Side-chain replacements in a minibinder against a DUF2946 family protein

Target, a DUF2946 family protein from Pseudomonadota: MDESVRLAIAKWPNVPSCCGWLRLSRRGEWRVPEGPILHAGLRAFIGRNYMAEPDGRWYFQNGPQQVFVSLDYTPTILHLASPDRLKTHTGRSVETLSEAWLDEEGSLLIGSEHGIALLDDRDLAAFC

Starting minibinder: MSEEERRRIEARAEGIARFAVRHLRRKEGPDSDESFEFEVPYLRGDRVTTWRFLITPNGFVQLVESDGERRLRLR

The predicted pose of the binder on its target:
Amino acid sequence: MDESVRLAIAKWPNVPSCCGWLRLSRRGEWRVPEGPILHAGLRAFIGRNYMAEPDGRWYFQNGPQQVFVSLDYTPTILHLASPDRLKTHTGRSVETLSEAWLDEEGSLLIGSEHGIALLDDRDLAAFC
Amino acid sequence: MSEEERRRIEARAEGIARFAVRHLRRKEGPDSDESFEFEVPYLRGDRVTTWRFLITPNGFVQLVESDGERRLRLR
Repeated sequence: MDESVRLAIAKWPNVPSCCGWLRLSRRGEWRVPEGPILHAGLRAFIGRNYMAEPDGRWYFQNGPQQVFVSLDYTPTILHLASPDRLKTHTGRSVETLSEAWLDEEGSLLIGSEHGIALLDDRDLAAFC
Repeated sequence: MSEEERRRIEARAEGIARFAVRHLRRKEGPDSDESFEFEVPYLRGDRVTTWRFLITPNGFVQLVESDGERRLRLR
């Protein structure tokens, strides 16, 4: 969480949360009703301030406002960064790989230090 | 499942196991003295088929089990 965001929460602690606006796709795209968020700086900001509530819901802390995320599948999406490296849709390295399995649709799910995560389907060919 | 589907899923599972080896070798290098096992379950309805691979210290990937079907949902 960014320092500026922590300060904003302290200054305005009573801003109501929202839901139904921000969505995470199976390909790791941040999406709003108007379409995908394409601005790299904004995507990086969302990723740095993306976290879970103790109850298992995931949100983006947009300054003082908690923005709950609608998940198409898992709360973390993985991409191949290289033939031997994975990273999350928020740009974090995967350092441990504890488990992997295939679902009925042939999607790859991976357990890591980032929790359960779906591999972007465009990267599946590398695992043939 | 059909034999063709089984072969396809097995190839994917082997590819996943090989990725796991590359990931571990990148971090640890050649210092490991121990073999370990890596499982890839395939979930299909109420059935699970699991491919189990042995990973040797030199990075060899060997399939050791291909037909372990488990039913966790029987009445």

The site combines a nonpolar patch (target L80, L86, L97, L102, L108 and F127), an exposed strand (S98 to D103) and nearby charged residues (D84, R85, E95 and E104). The binder lays its first helix over the patch and its first strand beside the target strand. All structures and binding effects described here are computed, not measured in a laboratory. Each candidate is built on the incumbent, the best design up to that point.

The first candidate, V21A, shortens a binder helix residue with no steady target contact. Its predicted binding is better than that of the starting design, and it becomes the incumbent. A21 makes no steady contact either, so the interface offers no explanation, although alanine generally suits a helix better than valine does.

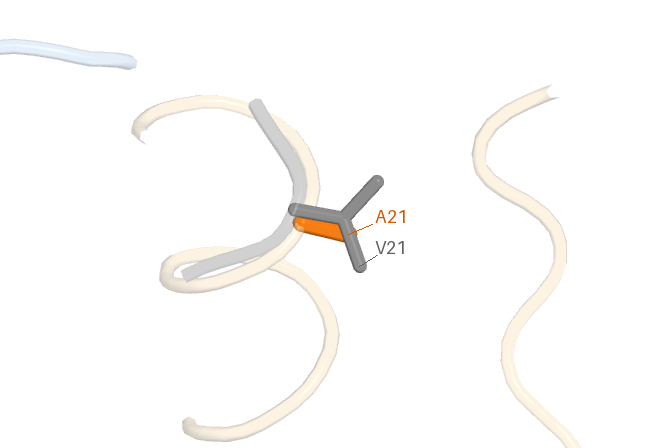
Close-up of V21A, with the old side chain gray and the new one orange; target residues, blue in these close-ups, are too distant to be drawn here. Dashes in these pictures mark polar contacts in a single prediction; a bond that most other predictions lack is treated as absent in the text.

E39V/P41R alters the binder's first strand, where E39 grazes target A100 and P41 rests on W101 and shares a backbone hydrogen bond with L102. The pair is a large improvement for predicted binding and is carried forward. Both new residues form backbone hydrogen bonds with target A100, while R41 keeps the proline's contacts and adds a salt bridge to E99. Proline has no amide hydrogen to donate, so removing it plausibly lets the strands pair more fully, though neither replacement is tested alone.

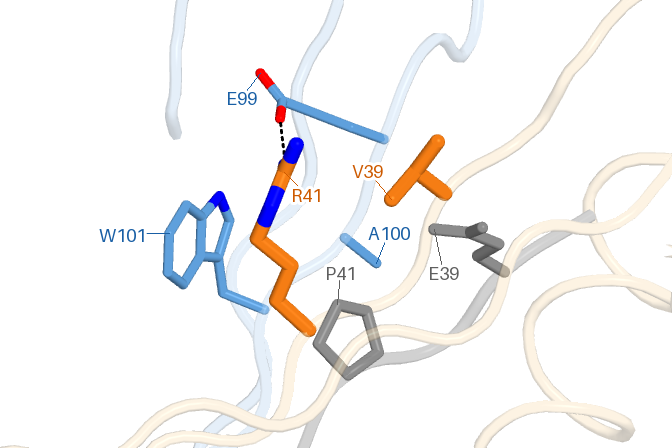
P41R and E39V with target E99, A100 and W101.

F19L/V39T/L43H/R44P changes F19, which lies among target L80, D84, L86, L97 and F127, and the strand residues facing A100 (V39), W101 and L102 (L43), and E104 (R44). This variant is expected to bind far less tightly than the incumbent and is dropped. The new strand residues keep those contacts, but L19 no longer reaches target L97, and binder G45 loses its hydrogen bond to E104. A less well filled patch and a proline-constrained backbone are both possible causes.

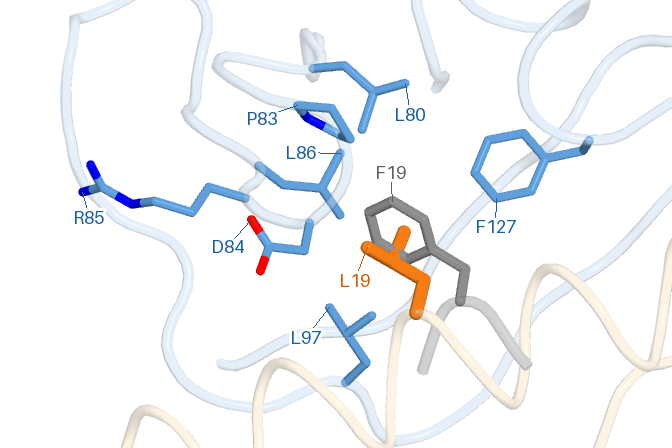
F19L with target L80, P83, D84, R85, L86, L97 and F127.

F38D/R41L replaces a ring lying along target L97 to A100 and the arginine paired with E99. Scored against the incumbent, its predicted binding is far worse. D38 only brushes target S98, while L41 keeps the backbone bonds without the salt bridge. Putting a short, negative side chain where a ring covered target L97, close to acidic E99, is a likely cost.

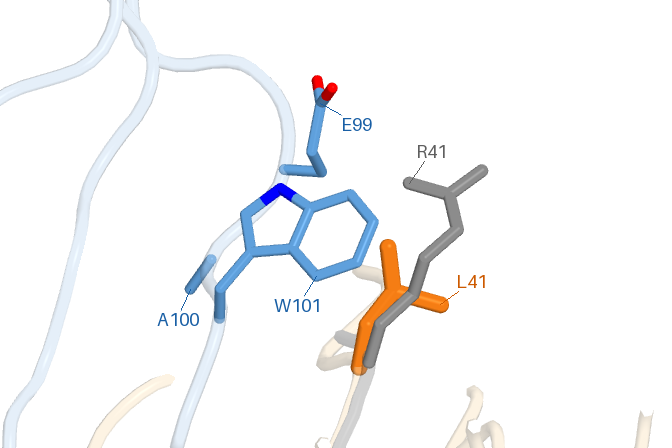
R41L with target E99, A100 and W101.

E28L/V64I involves the binder's first helix and third strand, at positions without steady target contact. The pair is a neutral change for predicted binding and is not kept. Both new residues also stay off the target. Binder K27 gains a salt bridge to target E95 as H23 loses contact with R85, with no evident net effect.

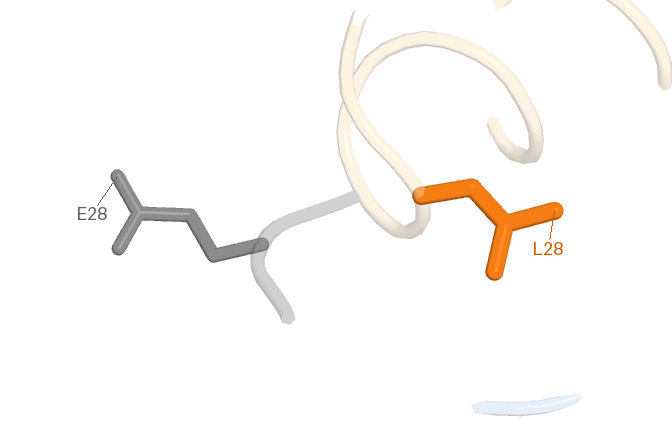
E28L, with the old binder laid onto the new pose and no target residue near enough to draw.

Y42F removes the hydroxyl from a binder strand residue lying against target L102, D103 and E104. In the model, this variant may well bind as tightly as the incumbent, which stays. F42 touches the same residues, suggesting that the hydroxyl contributes little.

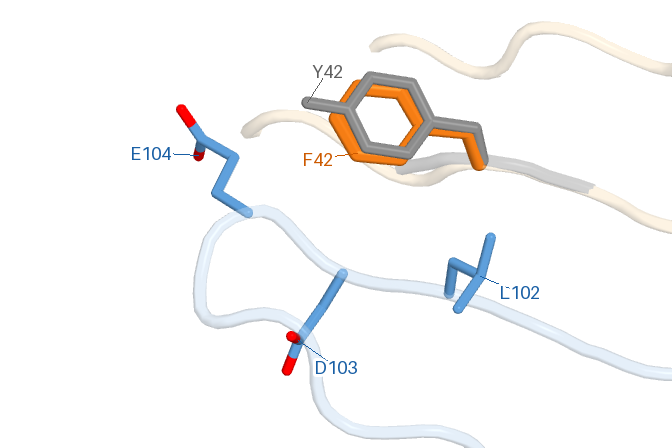
Y42F with target L102, D103 and E104.

K27V/V39D changes a helix lysine that skims target R85, E95 and T96, and a valine whose backbone bonds to A100. Its computed binding is judged about equivalent, and the incumbent stands. V27 only grazes target E95, and D39 keeps the backbone bond, as expected if position 39 works mainly through its main chain. Binder R22 loses its salt bridge to target D84 without apparent penalty.

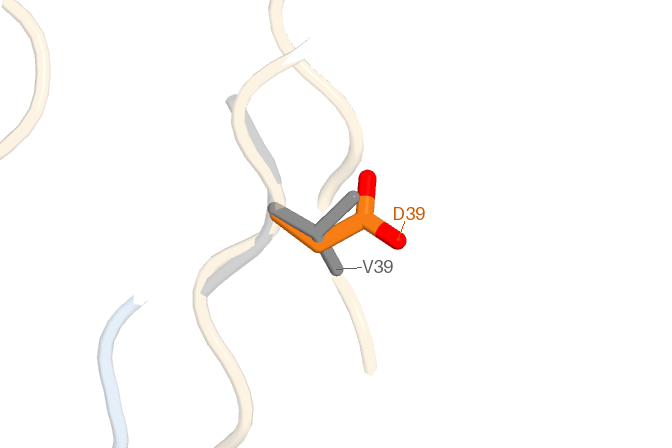
V39D, with no target residue close enough to be drawn.

H23M/L43K replaces a histidine that hydrogen-bonds to target R85 and the E95 backbone and touches L97, along with the leucine beside W101 and L102. The change is neutral for predicted binding and is set aside. M23 lies along target V94 to L97, and K43 retains the leucine's contacts. Nonpolar contact may compensate for the histidine's lost hydrogen bonds.

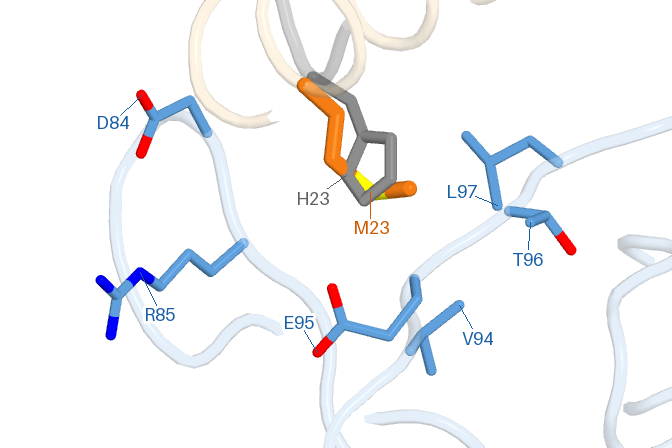
H23M with target D84, R85 and V94 to L97.

L24A/R26S/K27V/E28L remodels the end of the binder's first helix. R26 rests against target R85, K27 skims R85, E95 and T96, and L24 and E28 have no steady contact. This variant is predicted to bind more tightly and becomes the incumbent. S26 still touches target R85, V27 settles against R85 and E95, and binder I16 gains a backbone hydrogen bond with F127. Removing positive charge near target R85 may relieve repulsion. K27V and E28L each appeared earlier in a neutral pair, but no single replacement can be credited.

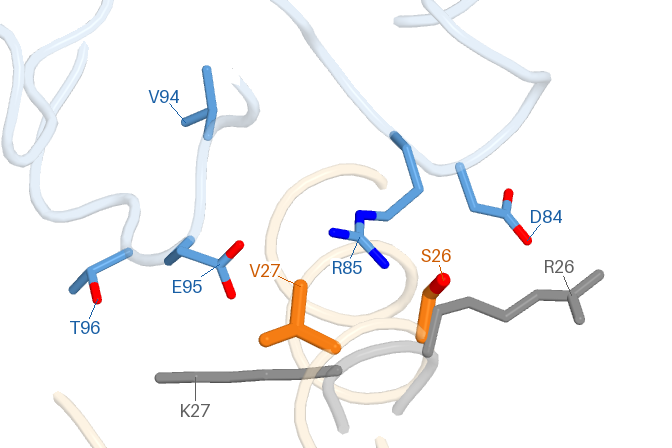
K27V and R26S with target D84, R85, V94, E95 and T96.

I9Y/I16F/F38I/V40N changes I16, which sits against target L102, L108 and F127, and F38, which covers L97 to A100. Binder I9 and V40 only brush target L102 and A100, respectively. Predicted binding is far worse than the incumbent's, and the model cannot place the binder reliably. No new contacts can therefore be assigned, and crowding by the larger rings or the loss of F38 remain conjectures.

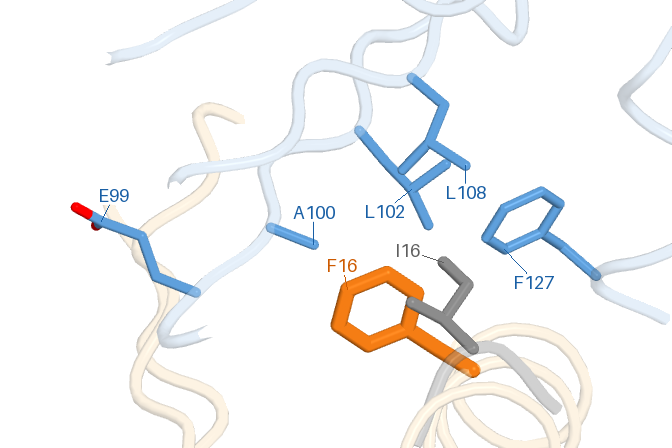
I16F, with the variant laid onto the earlier design's pose, beside target E99, A100, L102, L108 and F127.

G15R/F19L/F38I/R44F replaces a glycine grazing target F127 and C128, the phenylalanines at the nonpolar patch and the target strand, and the arginine beside E104. The set is a setback for predicted binding and is discarded. R15 hydrogen-bonds to the backbone of target F127 and C128, and F44 stays against E104. However, L19 keeps only D84 and F127, and I38 loses A100. The added polar contacts apparently cannot offset the thinner nonpolar packing.

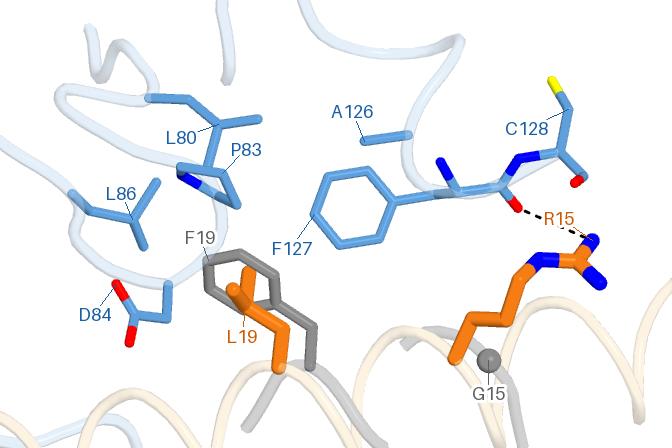
F19L and G15R with target L80, P83, D84, L86, A126, F127 and C128.

R41Q removes the charge that pairs with target E99, at a position that also contacts A100, W101 and L102. Taken alone, it is predicted to leave binding about as tight as the incumbent's and is not adopted. Q41 loses the salt bridge but keeps the backbone bonds and the W101 contact. This suggests that the earlier gain from E39V/P41R owes more to strand pairing than to charge.

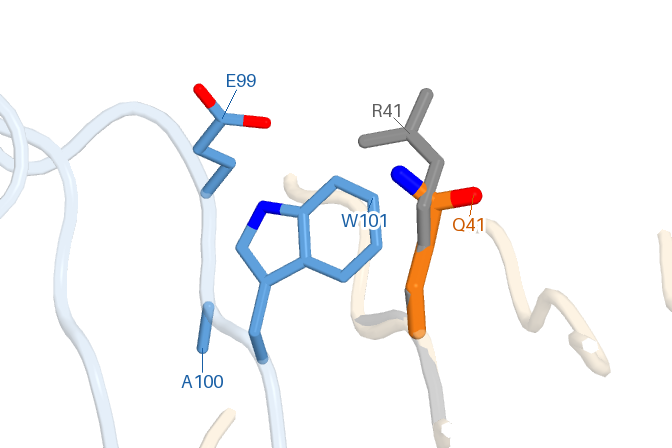
R41Q with target E99, A100 and W101.

R22Q replaces a helix arginine that forms a salt bridge with target D84 and a hydrogen bond to the A126 backbone. Its modelled binding is judged about equivalent, so the incumbent remains. Q22 only grazes D84, which binder S26 now touches. The arginine's bonds seem dispensable, perhaps because water competes well for such groups.

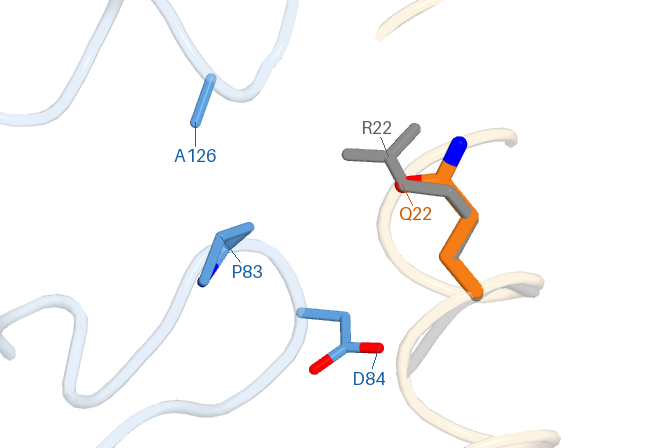
R22Q with target P83, D84 and A126.

R41K keeps a positive charge at the binder position paired with target E99. It is a neutral change for predicted binding and is not retained. K41 forms no salt bridge but, like glutamine, preserves the contacts with target A100, W101 and L102. These again appear to be what the position contributes.

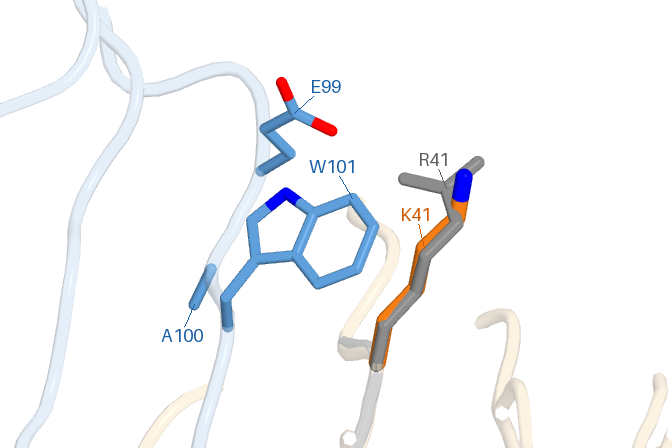
R41K with target E99, A100 and W101.

F38R puts a long, charged side chain in place of the ring covering target L97 to A100. Taken alone, it is expected to bind far less tightly than the incumbent. R38 leaves that surface and forms a salt bridge with target E104, at the other end of the strand, which suggests a shifted pose. Binder I16 also loses its backbone bond to F127, and R22 its contact with D84. This isolated replacement points to F38 as a nonpolar anchor, consistent with the poor predictions for every candidate carrying aspartate or isoleucine there.

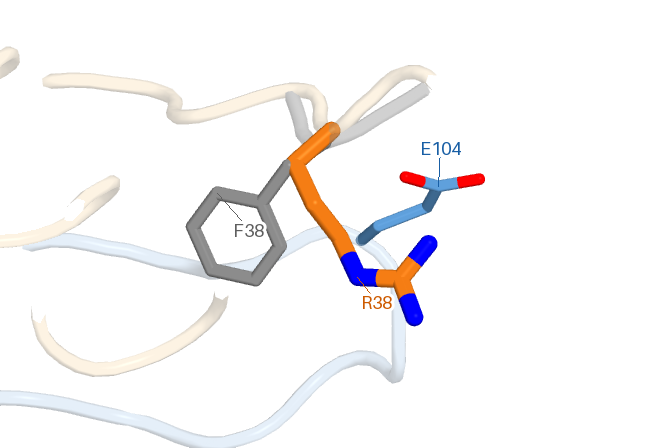
F38R with target E104, the old binder laid onto the new pose.

I16V/F19L/V27Q/V39Y shrinks I16 and F19, which share the target's nonpolar patch, and changes the valines beside R85 and E95 (V27) and S98 and A100 (V39). Against the incumbent, its predicted binding is worse. V16 loses target L102 and the backbone bond to F127, and L19 loses L86, L97 and A126. Y39 bonds to A100 but not S98, while Q27 gains a hydrogen bond to the V94 backbone. Underfilling of the patch is a plausible cause.

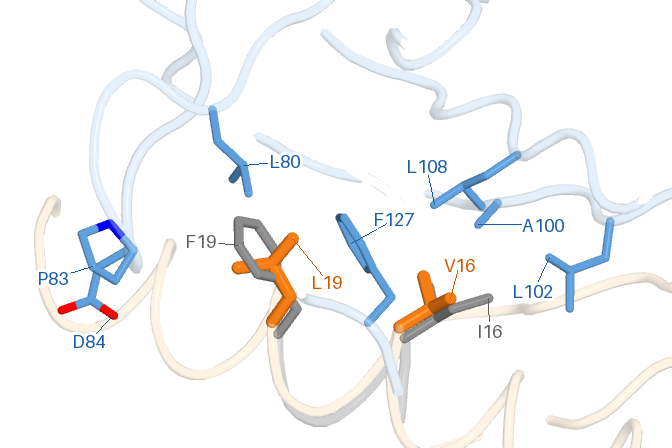
F19L and I16V with target L80, P83, D84, A100, L102, L108 and F127.

R12Y/R22G/E37H/R41L replaces the arginines that contact target L102 (R12), D84 and A126 (R22), and E99 to L102 (R41), plus a glutamate grazing S98. The set is a large setback for predicted binding. Y12, G22 and H37 touch the target only lightly, and L41 keeps the backbone bonds and W101 contact. Since the salt bridges at 22 and 41 each appear dispensable, weaker packing at 12 or a helix loosened by glycine may matter more. Leucine at 41 cannot be cleared, as both candidates carrying it fare poorly.

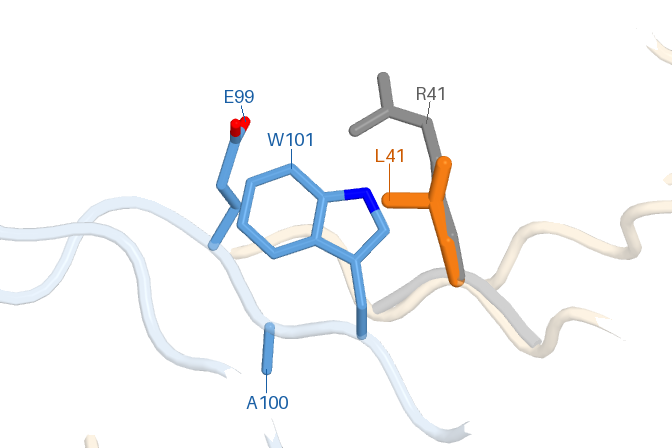
R41L with target E99, A100 and W101.

I9A/F19M/H23Q/R44M changes the ring in the nonpolar patch, the histidine against target R85, V94, E95 and L97, and the residues touching L102 lightly (I9) and E104 (R44). In the model, this variant may well bind less tightly, and the incumbent stands. M19 retains only target D84 and F127, while Q23 keeps L97 and the hydrogen bond to V94. A9 has no steady contact, and M44 only skims E104. Methionine, like leucine, seems to fill the patch less well than phenylalanine, though position 19 is never changed alone.

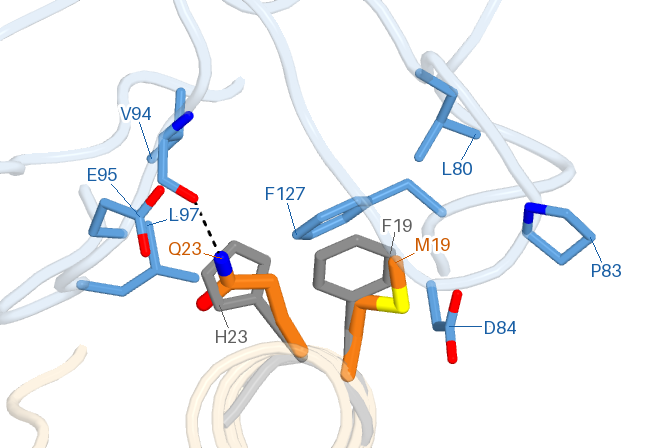
F19M and H23Q with target L80, P83, D84, V94, E95, L97 and F127.

The best design overall carries V21A/L24A/R26S/K27V/E28L/E39V/P41R. Its predicted binding is far better than that of the starting design, and its interface is modelled with confidence.

Final minibinder: MSEEERRRIEARAEGIARFAARHARSVLGPDSDESFEFVVRYLRGDRVTTWRFLITPNGFVQLVESDGERRLRLR

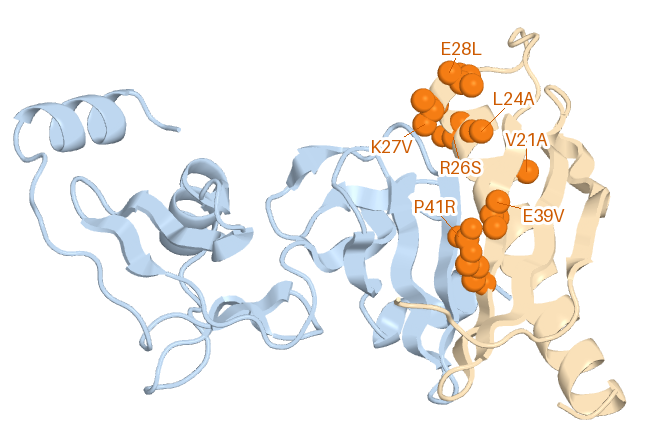
The whole final complex, with the target pale blue, the binder pale orange and side chains that differ from the start as orange spheres.

The predictions favor a binder that covers this target's nonpolar surface and pairs with its exposed strand. Phenylalanine at binder position 38, over target L97 to A100, has the most direct support. Phenylalanine at 19, among target L80, L86, L97 and F127, and isoleucine at 16, against L102, L108 and F127, are also favored, although that evidence comes from combined replacements.

Binder positions 39 to 43 appear chiefly to need a backbone able to hydrogen-bond with target S98, A100 and L102. Arginine, lysine or glutamine serves at 41, and tyrosine or phenylalanine at 42. Near target R85, the favored helix end has small, uncharged residues at 26 and 27, while the salt bridges to D84 and E99 each look optional. The predictions argue against charge at 38, smaller or more flexible side chains at 19 and, more tentatively, proline in the pairing strand or glycine at 22.